The target was acylphosphatase from Alphaproteobacteria.

Target sequence: MKRVRAIIEGRVQGVWFRGWTVDEASKRGLDGWVRNRRDGSVEAVFAGDDGAVDEMLRACWQGPPAAQVSNVRAESVSEPVSAGFDQAPTA

Starting nanobody, numbered sequentially along the chain: QVQLQESGGGVVGPGGSLRLACAFSGRTSSIKYVAWFRQTPGEERDFVAAIRMRTGTPSYGDFVEGRFTITRDNAKNTVNLQMNFLKPEDTADYYCAAIVETGGALKIAYWGQGTQVTVSS

Structure prediction before any mutation:
């Protein structure tokens, strides 16, 4: 069980990234959220099984078909998340 | 093989509505998602909306702001985009795309030819 905050950089907004993330994280049984950031990056928190979180982070390097991911940074976090995986408002 | 044909584009005034359709032909069972993108000359295509074909679950780009609705019609083999409260910045060529899974990754396998939407003042 782990919880990570990821920052995904590149051409990652306007390319279906958040919708794709909700679907992929939900398939893996992960809780958390995904949002756009005003600096052009996508931010997510993934919480769940250690292996499923690791698989989701690897998937973020590929992203949806229109995305061009240049970097994924991840760090452990302790903030609570609700059950389920949803989009959050832009920050 | 899958072929996509868009229809429903046209010219409307600001605040108007259009309903785009993406009709499929061929072997459609491999399609995981259908998406709409739009493009203005000299720019990359921007995501508008996607629908998961198995569940009908939609997702939208931020600029949609609740004005568009993507739906599927299994009986007609179509995916529709209802566009309401149109603004001049919605003027673009609109393309549908079929998305399949290959080697564990999602890929756009097929594009339609596009349908023009013009919102003139």
């Amino acid at each position: 069980m782990k919880r990570v905050r990821a920052i995904i950089e590149g051409r990652v907004q306007g390319v279906w990234f958040r919708g794709w993330t909700v679907d992929e994280a939900s398939k893996r049984g992960l809780d958390g959220w995904v949002r756009n950031r005003r600096d052009g990056s996508v931010e997510a928190v993934f919480a769940g099984d250690d292996g499923a979180v690791d698989e989701m982070l690897r998937a973020c390097w590929q992203g949806p078909p229109a995305a061009q991911v240049s970097n994924v940074r991840a760090e452990s976090v302790s903030e609570p998340v609700s059950a389920g995986f949803d989009q959050a408002p832009t920050a | 093989q899958v072929q996509l044909q868009e229809s429903g584009g046209g010219v409307v005034g600001p605040g108007g509505s259009l309903r785009l359709a993406c009709a499929f032909s061929g072997r459609t069972s491999s399609i995981k998602y259908v998406a709409w993108f739009r493009q203005t000359p000299g720019e990359e295509r921007d995501f508008v909306a996607a629908i998961r074909m198995r569940t009908g679950t939609p997702s939208y780009g931020d600029f949609v702001e609740g004005r568009f609705t993507i739906t599927r019609d299994n009986a007609k083999n179509t995916v529709n985009l209802q566009m309401n409260f149109l603004k001049p910045e919605d003027t673009a060529d609109y393309y549908c795309a079929a998305i399949v899974e290959t080697g564990g990754a999602l890929k756009i396998a097929y594009w339609g030819q596009g349908t023009q939407v013009t919102v003139s003042s």

All structures and binding outcomes here were computed predictions, and none was checked by experiment.

## Trial 1: positions 33, 106 and 107

The first variant of the binder carried glutamine in place of Tyr33, phenylalanine in place of Leu106 and tyrosine in place of Lys107. Predicted binding was far weaker than for the starting design, which remained the incumbent, or best design so far.

Originally, Tyr33 in the binder's CDR1 loop lay against target Trp16 and hydrogen-bonded to target Asp23. In CDR3, Leu106 rested on target Trp16 and Pro65, while Lys107 only grazed that proline. The variant could not be placed reliably, so its contacts were unknown. Glutamine can form hydrogen bonds but lacks tyrosine's broad ring, which may have mattered.

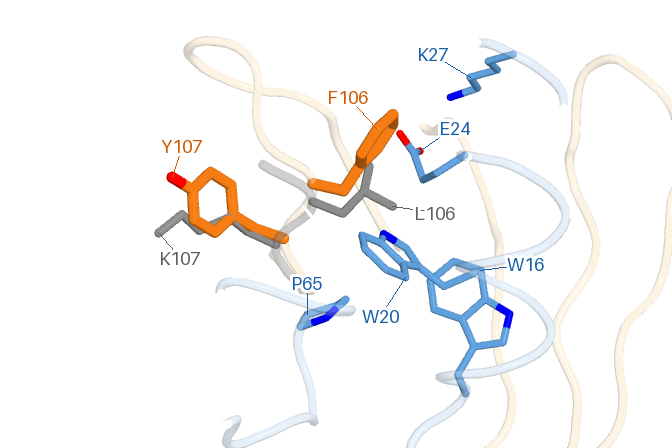
Phenylalanine in place of Leu106 and tyrosine in place of Lys107 are overlaid on the earlier pose, with old side chains gray, new ones orange and target residues, including Trp16 and Pro65, blue. Only one of the repeated predictions is pictured each time, with dashes for its possible hydrogen bonds; the discussion ignores those that don't recur across predictions.

## Trial 2: positions 50, 99 and 107

With lysine in place of Ala50, valine in place of Ile99 and histidine in place of Lys107, predicted affinity decreased sharply. The binder's Ala50, in CDR2, and Ile99, in CDR3, had both touched target Trp16, and Ile99 also reached target Pro65. No dependable complex emerged. Lysine plausibly brought too much bulk and charge beside the tryptophan, while valine offered less nonpolar surface than isoleucine.

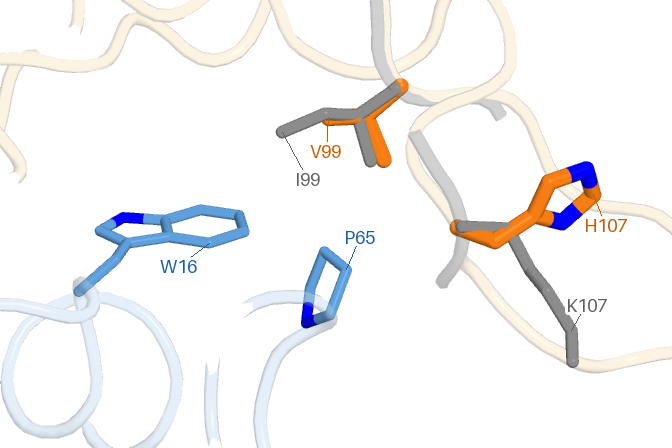
Valine in place of Ile99 and histidine in place of Lys107 are overlaid near target Trp16 and Pro65.

## Trial 3: positions 54, 104 and 107

Glutamate in place of Arg54, serine in place of Gly104 and arginine in place of Lys107 gave a better predicted binder, which became the incumbent.

Direct contacts explained little. Binder positions 54 and 104 had no persistent partner before or after, and Arg107 brushed target Pro65 as lysine had. Elsewhere, a close approach between two positive residues, binder Arg52 and target Lys27, disappeared, so reduced repulsion may have contributed.

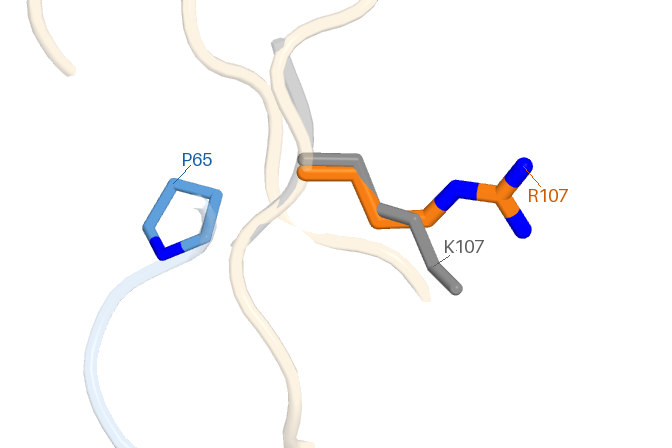
Arginine in place of Lys107 is shown with target Pro65.

## Trial 4: positions 33, 106 and 107

Leucine in place of Tyr33, methionine in place of Leu106 and tryptophan in place of Arg107 were together predicted to destabilize the complex greatly. The variant's position on the target was uncertain. Leucine could not reproduce the hydrogen bond from binder Tyr33 to target Asp23, and the two CDR3 mutations may have disturbed the fit around target Trp16 and Pro65.

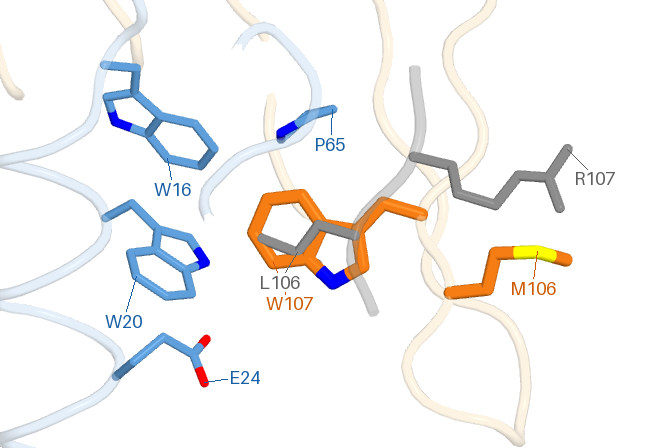
Tryptophan in place of Arg107 and methionine in place of Leu106 are overlaid near target Trp16, Trp20, Glu24 and Pro65.

## Trial 5: positions 33, 52 and 108

This trial combined lysine in place of Tyr33, tryptophan in place of Arg52 and methionine in place of Ile108, producing a much poorer predicted binder. The incumbent's Arg52 had only skimmed target Asp23 and Lys27, whereas its Ile108 sat against target Pro65. Lysine might in principle have paired with Asp23, but no convincing arrangement was found. Losing the tyrosine ring beside target Trp16 was one possible cause.

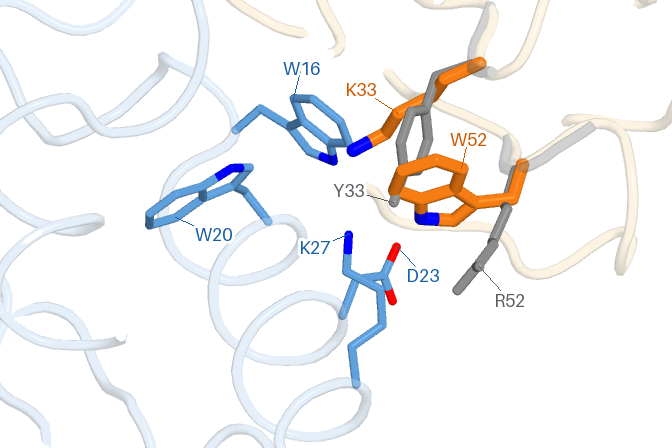
Lysine in place of Tyr33 and tryptophan in place of Arg52 are overlaid near target Trp16, Asp23 and Lys27.

## Trial 6: positions 59, 99 and 107

The next variant had threonine in place of Ser59, tyrosine in place of Ile99 and proline in place of Arg107. Its predicted binding was far weaker. Ser59, in the binder's CDR2, had hydrogen-bonded to target Trp16, the same residue that binder Ile99 leaned on. Without a trustworthy structure, the explanation was tentative: tyrosine may have crowded that site, and proline may have restricted the CDR3 backbone.

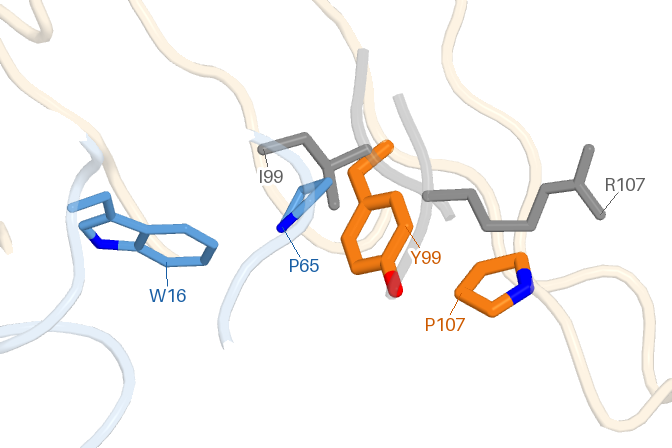
Tyrosine in place of Ile99 and proline in place of Arg107 are overlaid near target Trp16 and Pro65.

## Trial 7: positions 33 and 107

Glutamate in place of Tyr33, with lysine in place of Arg107, decreased predicted affinity greatly and left the binding geometry unresolved. Lysine was a conservative mutation at a marginal contact with target Pro65. Glutamate was the likelier cause, since it removed the ring that met target Trp16 and put a negative charge where the binder had faced target Asp23.

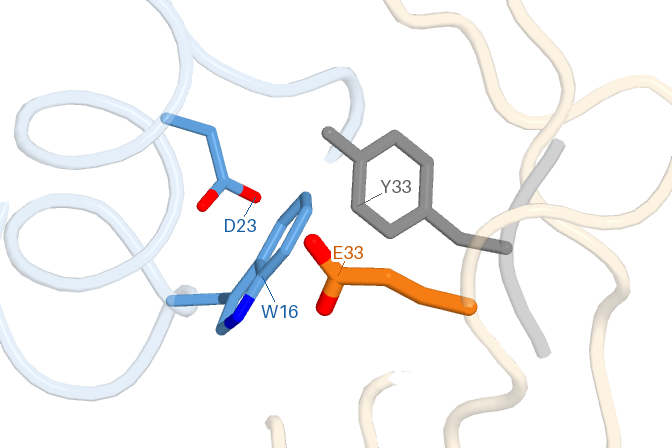
Glutamate in place of Tyr33 appears with target Trp16 and Asp23.

## Trial 8: positions 52 and 106

With methionine in place of Arg52 and lysine in place of Leu106, the nanobody was a far poorer predicted binder. It had no reliable placement. Binder Arg52 had made only glancing contacts, but Leu106 had covered nonpolar surface on target Trp16 and Pro65, where a long, charged side chain may have been hard to accommodate.

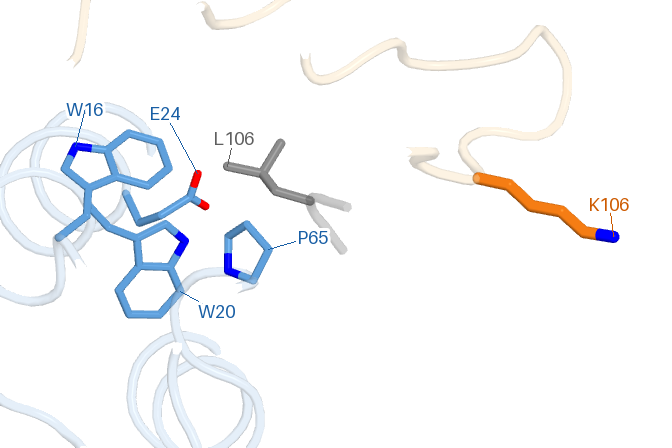
Lysine in place of Leu106 is overlaid near target Trp16, Trp20, Glu24 and Pro65.

## Trial 9: positions 59, 107 and 108

Valine in place of Ser59, lysine in place of Arg107 and alanine in place of Ile108 made predicted binding much weaker. The new contacts could not be assigned. However, valine lacked the hydroxyl that had bonded to target Trp16, and alanine had less reach toward target Pro65 than isoleucine, so two interactions may have been lost together.

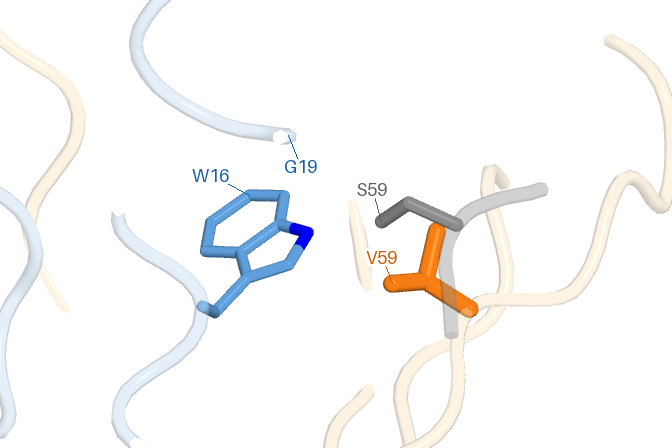
Valine in place of Ser59 is drawn with target Trp16 and Gly19.

## Trial 10: positions 33 and 101

Glutamate in place of Tyr33 returned, now with glycine in place of Glu101. The pair was predicted to destabilize the complex severely, and no clear binding mode appeared. Binder Glu101 had made only slight contact with target Lys27. The resemblance to trial 7 suggested that the shared glutamate was poorly suited to a site beside target Trp16 and Asp23, although glycine could also have loosened CDR3.

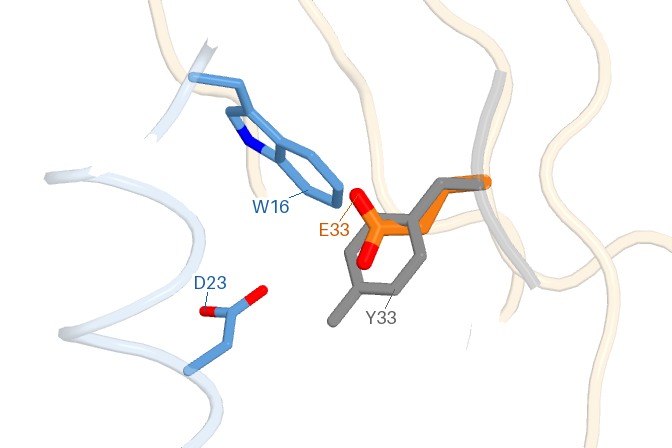
Glutamate in place of Tyr33 is overlaid near target Trp16 and Asp23.

## Trial 11: positions 33, 106 and 107

When the binder carried tryptophan in place of Tyr33, isoleucine in place of Leu106 and glutamate in place of Arg107, predicted affinity decreased steeply. Keeping aromatic and aliphatic character at the first two positions did not secure a credible complex. Tryptophan was larger and lacked tyrosine's hydroxyl for target Asp23, but altered branching or the charge reversal near target Pro65 could also have contributed.

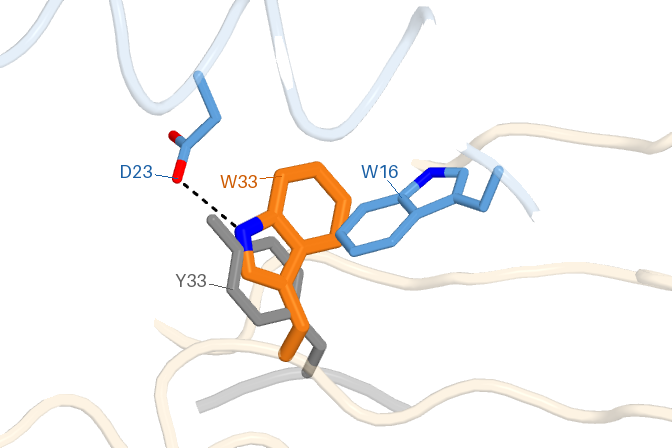
Tryptophan in place of Tyr33 is shown beside target Trp16 and Asp23.

## Trial 12: positions 59, 99 and 108

Asparagine in place of Ser59, leucine in place of Ile99 and methionine in place of Ile108 yielded a much poorer predicted binder.

The nanobody shifted. Its Asn59 preserved the hydrogen bond to target Trp16, but Leu99 left that tryptophan and retained only target Pro65. Binder Met108 had no lasting partner, and Leu106 also lost the proline. New contacts, from binder Leu106 to target Trp20 and binder Ala109 to target Pro65, apparently did not compensate. Side-chain shape seemed to matter even among residues of similar size.

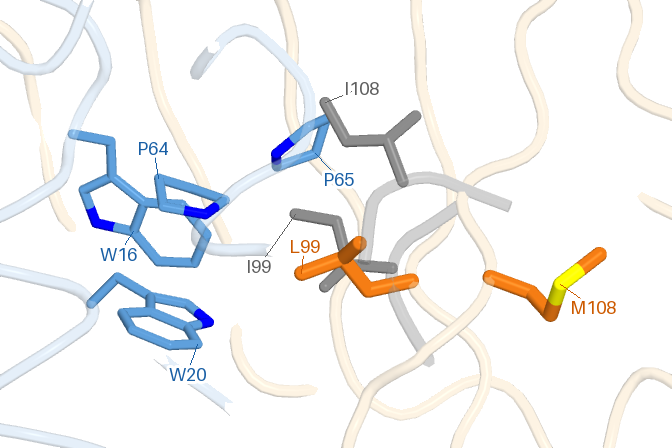
Leucine in place of Ile99 and methionine in place of Ile108 appear near target Trp16, Trp20 and Pro65, with the old binder superimposed.

## Trial 13: positions 50 and 108

With valine in place of Ala50 and methionine in place of Ile108, predicted binding was weaker. Binder Val50 still met target Trp16, but Met108 lost target Pro65 and the nanobody moved. Its Ser59 no longer bonded to the tryptophan, and its Leu106 left both target residues, although binder Phe37 gained target Val15 and binder Ala109 gained the proline. Valine's extra bulk may have displaced its neighbours, but either mutation could have caused the shift.

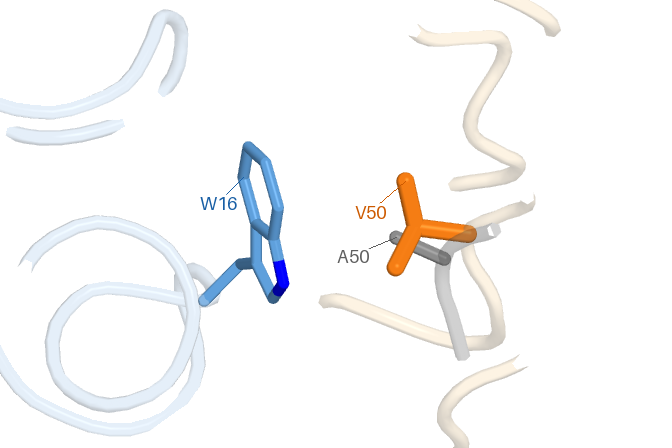
Valine in place of Ala50 is shown with target Trp16.

## Trial 14: positions 32, 52 and 106

Alanine in place of Lys32, asparagine in place of Arg52 and serine in place of Leu106 were added to the trial 3 design. Predicted affinity increased greatly, and this variant became the incumbent.

The binder settled differently. Its Asn52 hydrogen-bonded to target Asp23, which arginine had merely grazed, and its Tyr33 switched hydrogen-bond partners from target Asp23 to Glu24, also lying against the glutamate. Binder Ala35 gained contact with target Trp16. Ser106 gave up leucine's nonpolar contacts and only brushed target Gln62, while binder Ile108 left target Pro65. Binder Ala32 lightly touched target Lys27, whereas the lysine it replaced had no regular partner.

Shorter side chains and less positive charge near target Lys27 may have allowed the new fit, but no single mutation could be credited.

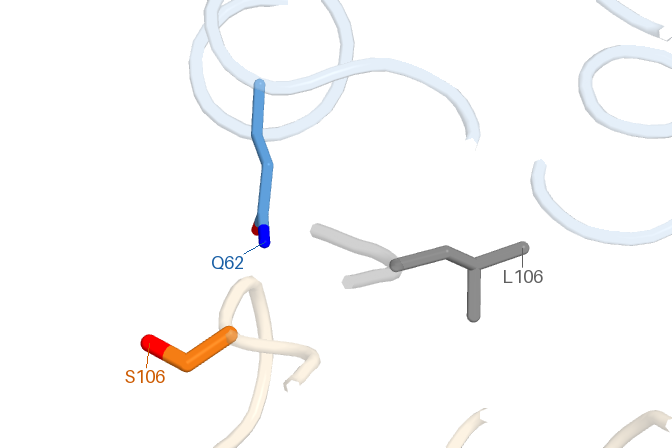
Serine in place of Leu106 appears with target Gln62, with the old binder superimposed.

## Trial 15: positions 104 and 107

Valine in place of Ser104 and serine in place of Arg107 made predicted binding stronger, and both were carried forward.

Both binder positions had become engaged in the previous trial. Arg107 formed a salt bridge with target Glu24 but lay close to the target's positive Lys27 and Arg28. Serine removed attraction and repulsion alike while keeping a backbone hydrogen bond to target Gln62. Val104 retained a backbone hydrogen bond to target Arg28 and exchanged serine's hydrogen bond to target Glu55 for packing against it. Charge relief, the new packing or both presumably outweighed the lost polar interactions.

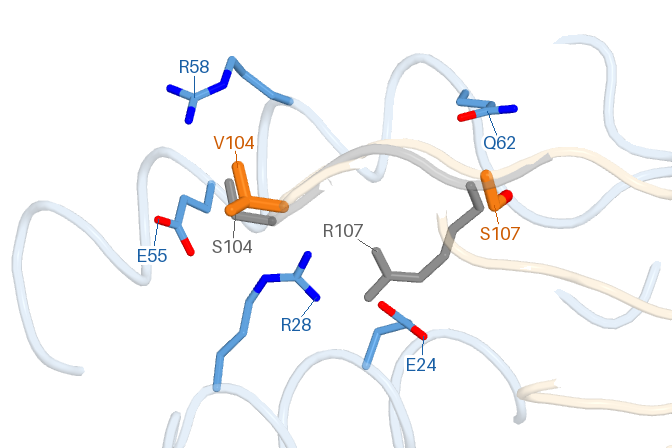
Serine in place of Arg107 and valine in place of Ser104 are drawn with target Glu24, Arg28, Glu55 and Gln62.

## Trial 16: positions 33, 99 and 105

Arginine in place of Tyr33, leucine in place of Ile99 and leucine in place of Ala105 were predicted to destabilize the complex greatly, so the incumbent stood.

Binder Arg33 still touched target Trp16 and formed a salt bridge with target Asp23, but lost Glu24. Leu99 kept isoleucine's partners, while Leu105 met target Glu55 instead of Arg58 and Ala59. The hydrogen bonds from binder Asn52 to target Asp23 and binder Ser59 to target Trp16 vanished, as did contact between binder Phe37 and target Pro65. The salt bridge and a new hydrogen bond from binder Glu44 to target Gln68 seemingly could not offset these losses.

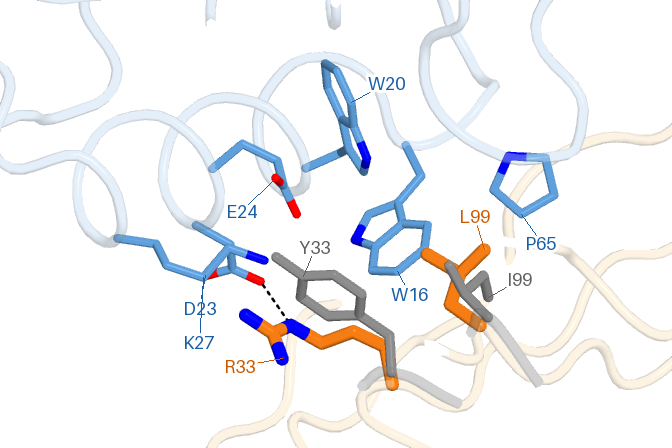
Arginine in place of Tyr33 and leucine in place of Ile99 appear with target Trp16, Asp23, Glu24 and Pro65.

## What the predictions favored

The best design came from trial 15 and was a far better predicted binder than the start, with a confidently modelled interface. It retained the mutations to Ala32, Asn52, Glu54, Val104, Ser106 and Ser107.

Final sequence: QVQLQESGGGVVGPGGSLRLACAFSGRTSSIAYVAWFRQTPGEERDFVAAINMETGTPSYGDFVEGRFTITRDNAKNTVNLQMNFLKPEDTADYYCAAIVETGVASSIAYWGQGTQVTVSS

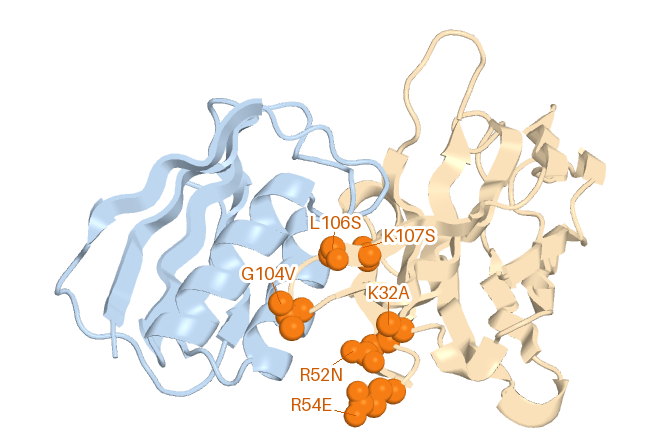
The whole final complex is shown with the target pale blue, the binder pale orange and side chains that differ from the start as orange spheres.

The predictions favored a close nonpolar fit around target Trp16, supplied by binder Tyr33, Phe47, Ile99 and the small Ala35 and Ala50, with a hydrogen bond from Ser59. Target Pro65 was covered by binder Phe37, Ile99, Ala109 and Trp111. The binder's framework, never mutated, added backbone hydrogen bonds from Arg45 and Phe47 to target Arg11 and Gly14, and salt bridges from Asp46 and Asp62 to target Arg11 and Arg18.

Along the target's helices, the preferred design offered neutral hydrogen-bond partners, Asn52 and Tyr33, to target Asp23 and Glu24. Compact, uncharged residues at binder positions 104 to 107 suited the surface around target Arg28, Glu55, Arg58, Ala59 and Gln62. Binder Glu101 paired with target Lys27, though it also lay near the negative target Glu24.

The predictions argued against positive binder residues near target Lys27 and Arg28, against enlarging binder Ala50, and against replacing binder Tyr33, Ser59 or Ile99. Because every trial combined mutations, these preferences for individual positions remained inferences.